The target is glutathione-dependent formaldehyde-activating enzyme from Alphaproteobacteria.

Target sequence: MLKGSCNCGAVSFTVKDGGQSVSACHCGQCRKQSGHHWASGYSQVENFTIEGEVRWFEASATAKRGFCPTCGCFLFWKAHDEDAMSFSLGVIDGPTGLKLQKHIFVADKGDYYDIADDVPHREH

Starting minibinder sequence: GRERDIRAFREILALLEDPTDENLDRVYEILKALEEDEEYMSPALREILRLLRALLRYAFRGNYERAERVRRRVERALAAA

All structures and binding effects described here are computed, and experiments might show something different.

The first variant combines D25W and R66Q. In the starting binder, Asp25 forms a salt bridge with target Arg122, and Arg66 pairs with target Glu46 and Asp83. The substitutions are predicted to reduce affinity greatly. No reliable bound structure emerges, possibly because charge pairing is removed in two separate places at once.

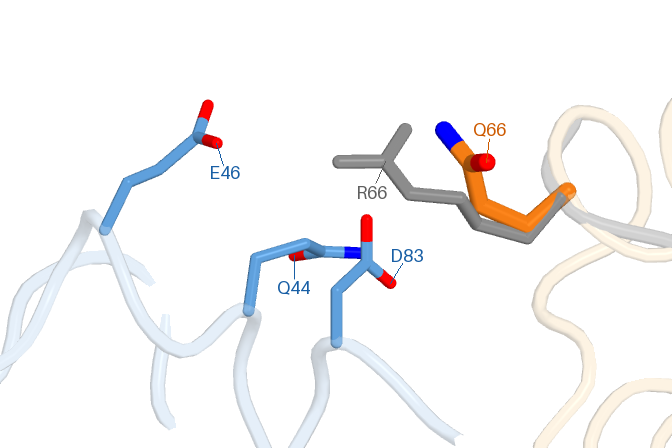
R66Q, overlaid on the earlier design's pose near target Gln44, Glu46 and Asp83, with the old side chain gray, the new one orange and target residues blue. These views use one predicted model apiece and draw its polar contacts as dashes; the discussion ignores those that don't recur across predictions.

D25Y, Y58H and R61Y again replace the partner of target Arg122, along with binder Tyr58, which contacts target Glu82 and Asp83, and binder Arg61, which hydrogen-bonds to target Ser21 and Ser86. The changes are expected to weaken binding severely. The binder cannot be placed with confidence; bulky rings may fit these polar sites poorly, although no single change can be blamed.

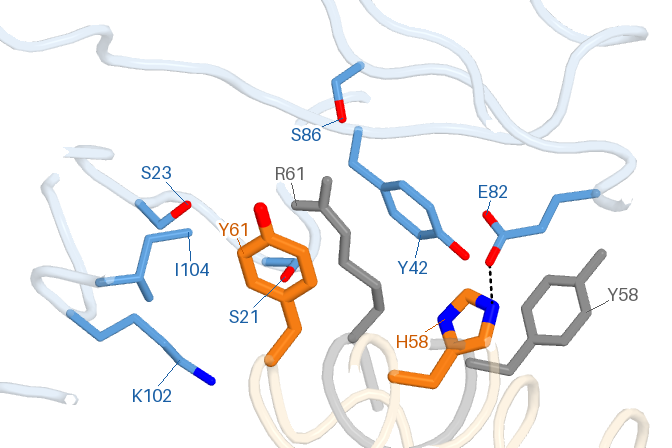
R61Y and Y58H near target Ser21, Tyr42, Glu82 and Ser86.

F9M, L56F and F60H alter two binder residues without stable target contacts, together with Phe60, which rests against target Ile104 and Arg122. The predicted effect is stronger binding, and the variant becomes the running best. Binder His60 keeps both neighbours and adds hydrogen bonds to target Arg122 and the backbone of target His124. Nearby, binder Leu24 meets target Arg122, while binder Asp25 gives up its salt bridge and bonds to the backbone of target Glu123. A ring that can both pack and hydrogen-bond may suit this loop, but its contribution is not isolated.

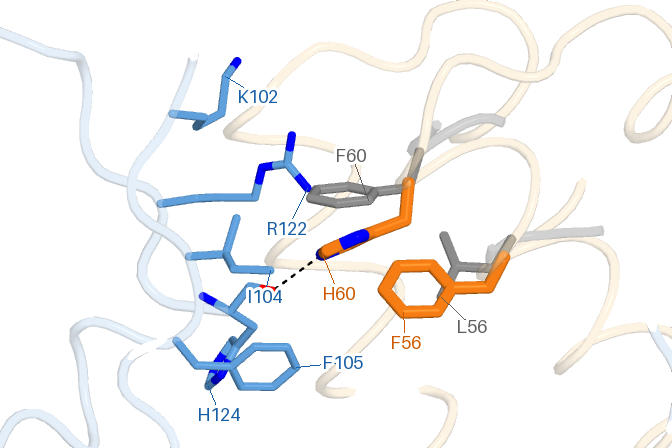
F60H and L56F near target Ile104, Arg122 and His124.

L24T, Y28L and R61Q affect the binder's second and third helices. Leu24 lies against target Arg122, Tyr28 against target Phe105 and His124, and Arg61 among a cluster of target serines. The substitutions sharply reduce predicted affinity relative to the running best. No convincing complex forms, perhaps because the smaller side chains cover less of the target surface.

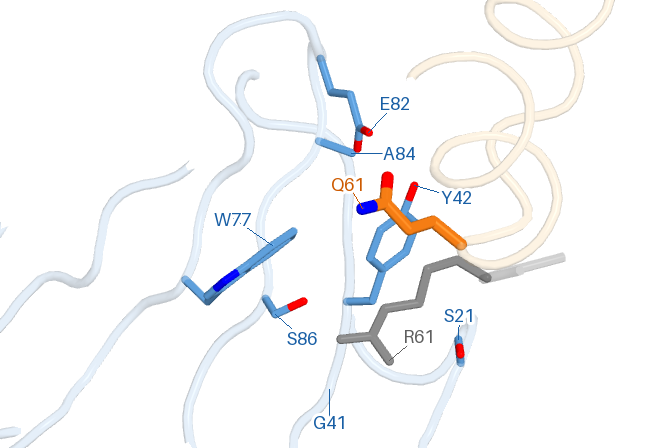
R61Q, overlaid on the earlier design's pose near target Ser21, Tyr42 and Ser86.

E29D and R57K both preserve charge. Binder Glu29 only grazes target His124, whereas binder Arg57 hydrogen-bonds to target Thr62 and lies against target Ala79 and Glu82. The pair is expected to weaken binding greatly, leaving the binding position uncertain. The change at Arg57 is the likelier cause, since lysine lacks arginine's broad, flat guanidinium group.

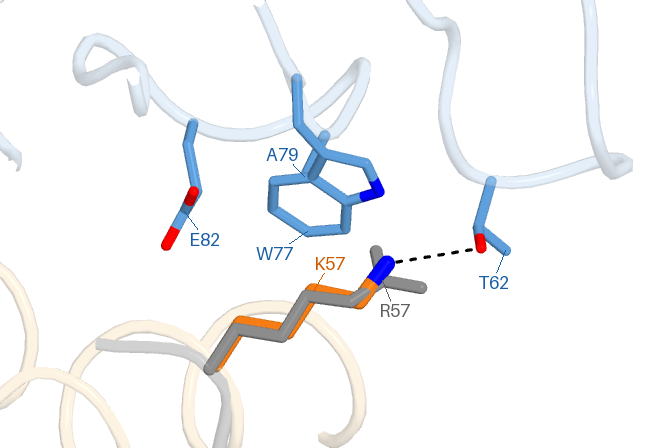
R57K near target Thr62, Trp77, Ala79 and Glu82.

The next variant carries D25R, Y28S and R53Q. On the binder, Asp25 bonds to the backbone of target Glu123 and His124, Tyr28 covers target Phe105, and Arg53 brushes target Thr62. The expected effect is much weaker binding. There is no dependable structure to inspect, but reversing a charge and removing a ring could release the second helix from the target's C-terminal loop.

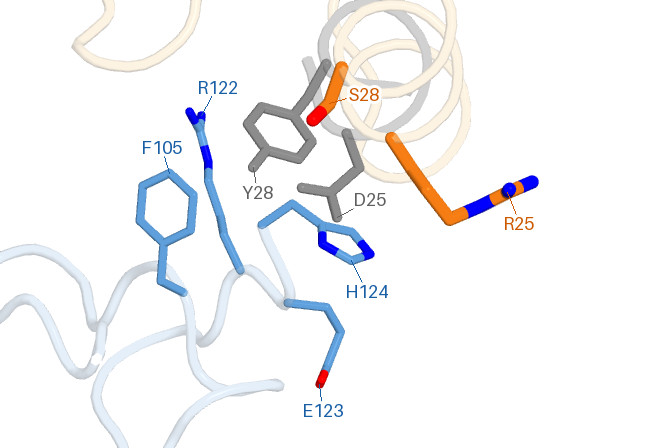
D25R and Y28S near target Phe105, Arg122, Glu123 and His124.

R50K and R53K exchange arginines on the binder's third helix, where Arg50 forms a salt bridge with target Asp81 and Arg53 just reaches target Thr62. The substitutions reduce computed affinity. Binder Lys50 retains only a marginal contact with target Asp81, and binder Lys53 has no lasting partner. The lost salt bridge suggests that arginine's reach and shape matter here beyond its charge.

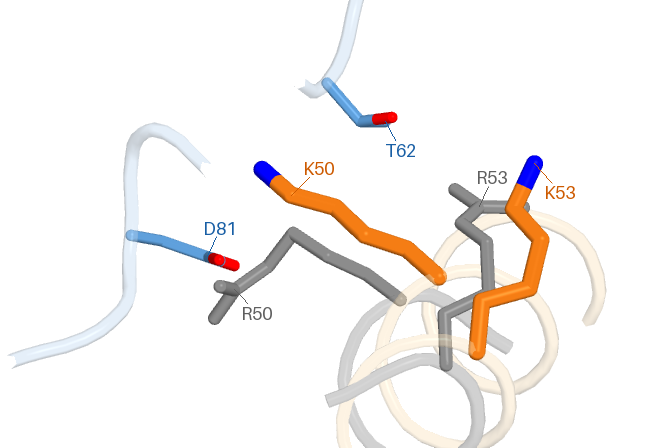
R50K and R53K near target Thr62 and Asp81.

H60G and G62F remove a ring from the binder's third helix and place one in the following loop. His60 contacts target Ile104, Arg122 and His124, while Gly62 has no stable partner. The pair is expected to improve binding and is carried into the running best. Binder Gly60 makes little contact, but binder Phe62 settles against target Ser21 and Gln101. Binder Ala54 also meets target Glu82, and binder Arg57 meets target Trp77. The new packing, perhaps with a small shift of the helix, appears to outweigh the histidine's lost bonds.

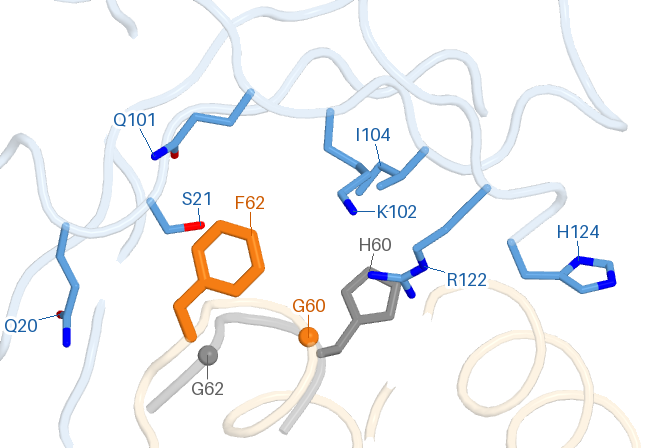
H60G and G62F near target Ser21, Gln101, Ile104, Arg122 and His124.

R61A and R66Q replace arginines on either side of that binder loop. Arg61 hydrogen-bonds to target Ser21, Ser23, Ser40, Ser86 and the Gly41 backbone, and Arg66 pairs with target Asp83. The substitutions greatly reduce modelled affinity. Binder Ala61 keeps only its contact with target Tyr42, and binder Gln66 scarcely reaches target Gln44. Lost polar interactions are the probable cause, though the two changes cannot be separated.

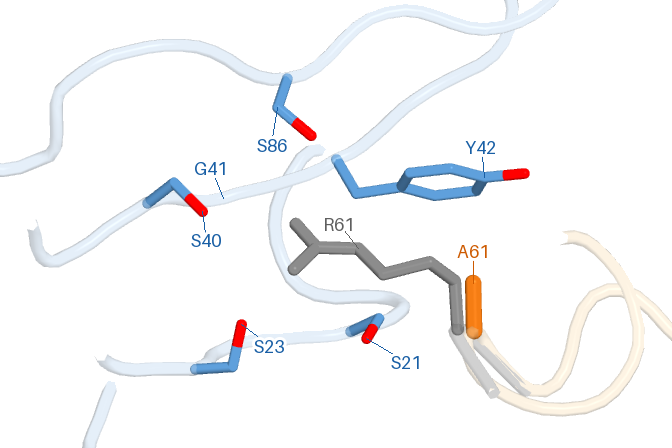
R61A near target Ser21, Ser23, Ser40, Tyr42 and Ser86.

In the variant with D21N, F62G and R73K, the replaced binder residues are Asp21, salt-bridged to target Lys102; Phe62, lying on target Ser21 and Gln101; and Arg73, which has no steady partner. The changes are expected to weaken binding. Binder Asn21 touches only target Arg122, and neither Gly62 nor Lys73 of the binder engages the target. The result fits a useful role for the phenylalanine, although the lost charge may contribute.

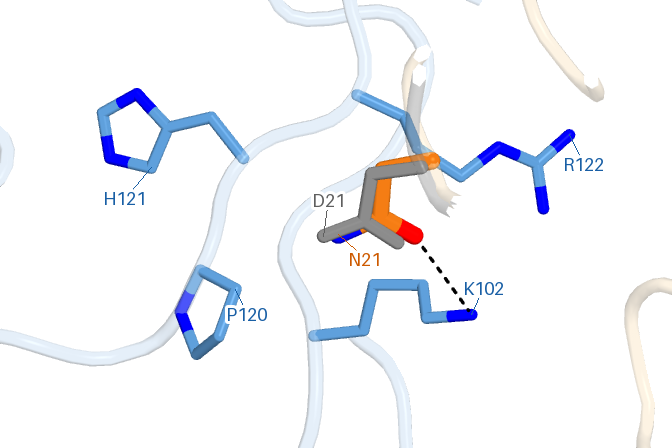
D21N near target Lys102, Pro120, His121 and Arg122.

E29D and R61H alter binder Glu29, at the edge of target His124, and binder Arg61, within the target's serine cluster. The predicted effect is that binding gets neither stronger nor weaker, and the running best is retained. Binder Asp29 stays peripheral, while binder His61 hydrogen-bonds to target Ser21 and rests on target Tyr42. Much of the arginine's network therefore seems dispensable if these contacts survive. The apparent tolerance of E29D also points to R57K as the cause of their earlier joint loss.

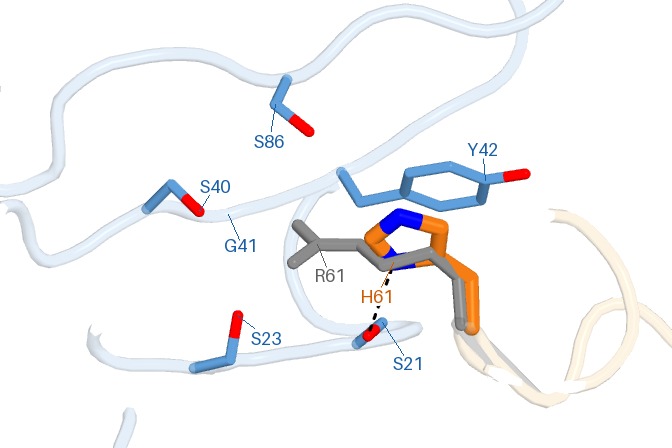
R61H near target Ser21, Ser23, Ser40, Tyr42 and Ser86.

D21N and L24Q change two binder residues that lie against target Arg122, with Asp21 also pairing with target Lys102. The substitutions are predicted to reduce affinity steeply. No trustworthy complex results, possibly because polar glutamine is a poor substitute for leucine against the aliphatic part of the target arginine.

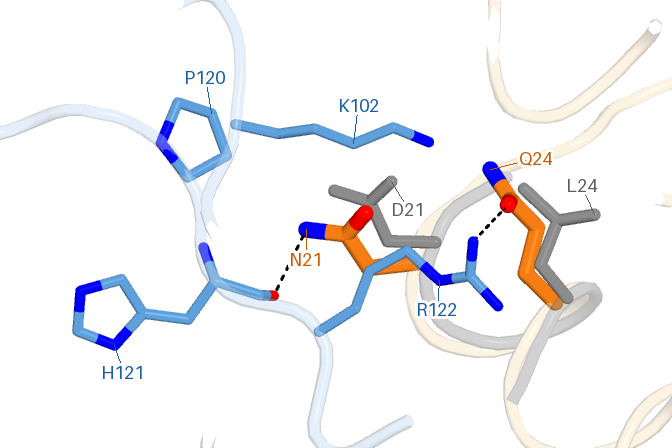
D21N and L24Q near target Lys102 and Arg122.

L24F and R50I enlarge binder Leu24, beside target Arg122, and replace binder Arg50, the salt-bridge partner of target Asp81. The pair is expected to weaken binding greatly, and the binder finds no well-defined position. Isoleucine cannot pair with a carboxylate, and phenylalanine may be too bulky for the leucine's site.

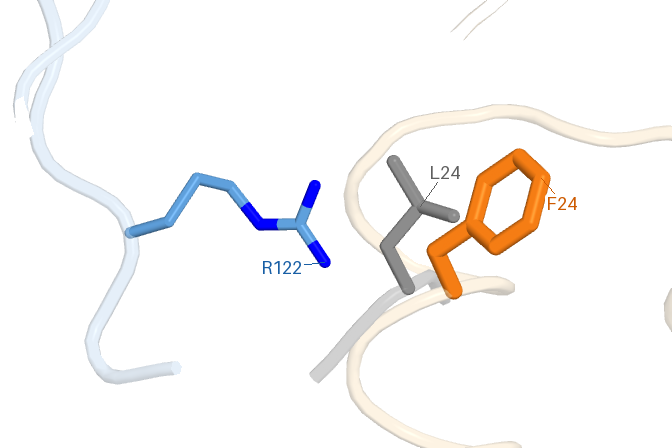
L24F beside target Arg122.

F56L and R57V alter adjacent binder residues. Phe56 only skims target Arg122 and His124, whereas Arg57 lies on target Trp77 and forms a salt bridge with target Glu82. The predicted effect is far weaker binding. The new contacts cannot be assigned reliably, but valine offers neither arginine's length nor its charge, which agrees with the sensitivity suggested by R57K.

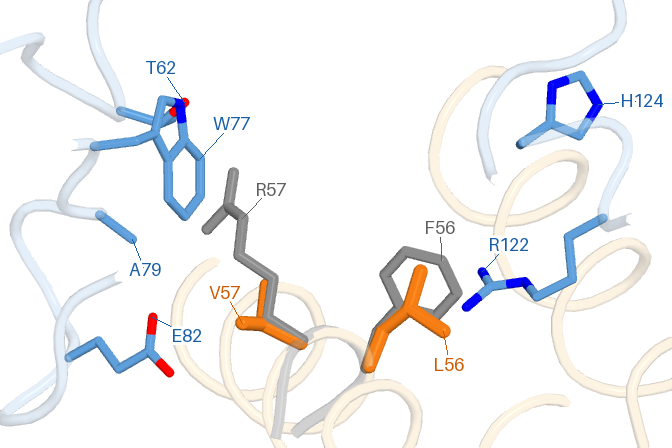
R57V and F56L near target Trp77, Glu82, Arg122 and His124.

L24F is next paired with R61A, changing the binder's leucine against target Arg122 and its arginine among the target serines. The substitutions strongly reduce predicted affinity. Binder Phe24 still meets target Arg122, but binder Ala61 touches only target Tyr42. Target Lys102 loses its salt bridge with binder Asp21 and bonds to the backbone of binder Gly60. Both variants containing Ala61 fare poorly, which suggests a need for a polar side chain there, although neither tests it alone.

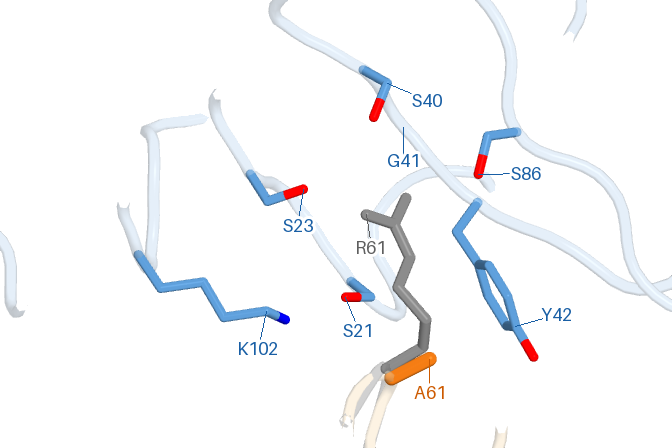
R61A near target Ser21, Tyr42, Ser86 and Lys102.

R61N and N63D change binder Arg61 at the serine cluster and binder Asn63, which hydrogen-bonds to target Tyr42 and Gln44. The pair is expected to improve binding, and the variant becomes the running best. Binder Asn61 bonds to target Ser21 and rests on target Tyr42, as histidine does, and binder Asp63 keeps its predecessor's partners. Target Lys102 again trades binder Asp21 for the Gly60 backbone, so that exchange alone does not explain the gain. A compact amide beside a charged hydrogen-bond acceptor may fit this surface better, but neither change can be credited separately.

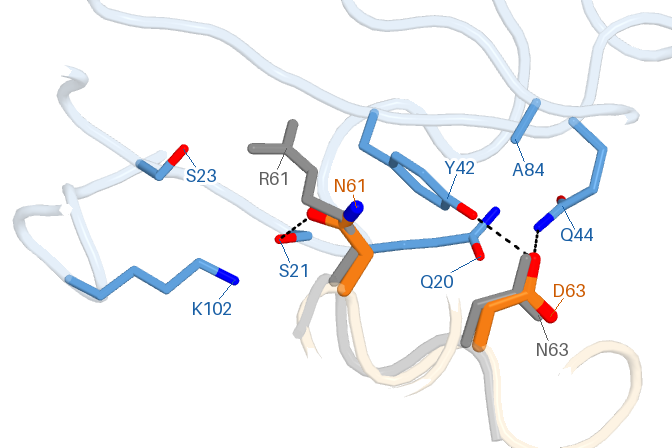
R61N and N63D near target Ser21, Tyr42, Gln44 and Lys102.

This variant is the best design overall and is predicted to bind far better than the start, with a confidently modelled interface. Its net changes are F9M, L56F, F60G, R61N, G62F and N63D.

Final sequence: GRERDIRAMREILALLEDPTDENLDRVYEILKALEEDEEYMSPALREILRLLRALFRYAGNFDYERAERVRRRVERALAAA

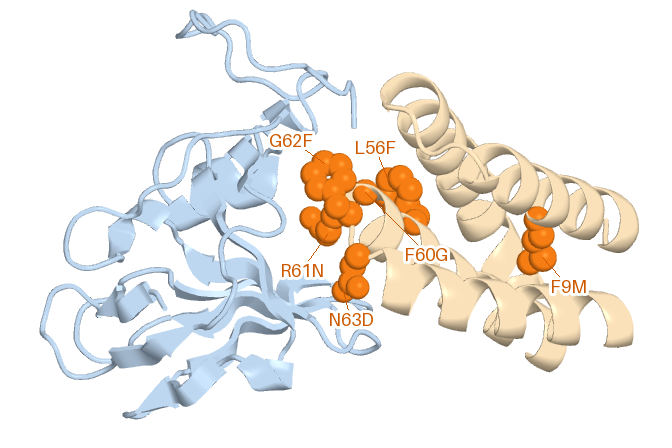
The whole final complex, with the target pale blue, the binder pale orange and side chains that differ from the start shown as orange spheres.

The predictions favor a binder that engages three patches of this target, although every variant combines changes and individual preferences remain inferences. At the target's C-terminal loop, they favor a medium-sized aliphatic residue, binder Leu24, against target Arg122; a carboxylate, binder Asp25, at the backbone of target Glu123 and His124; and an aromatic ring, binder Tyr28, on target Phe105. At the acidic loop, they favor arginines at binder positions 50 and 57, paired with target Asp81 and Glu82, with binder Tyr58 alongside. Around target Ser21, Tyr42 and Gln44, they favor a binder turn with glycine at 60, a compact hydrogen-bonding residue at 61, phenylalanine at 62 and aspartate at 63.

The changes to avoid, on the same evidence, are polar or bulkier residues at binder position 24, large or positive residues at 25, loss of the ring at 28, and alanine at 61. Glutamine and tyrosine at 61, and glutamine at 66, appear only in poorly faring combinations, so their own effects are uncertain. At positions 50 and 57, the predictions disfavor hydrophobic replacements and even lysine, which suggests that the acidic loop calls for arginine's geometry as well as its charge.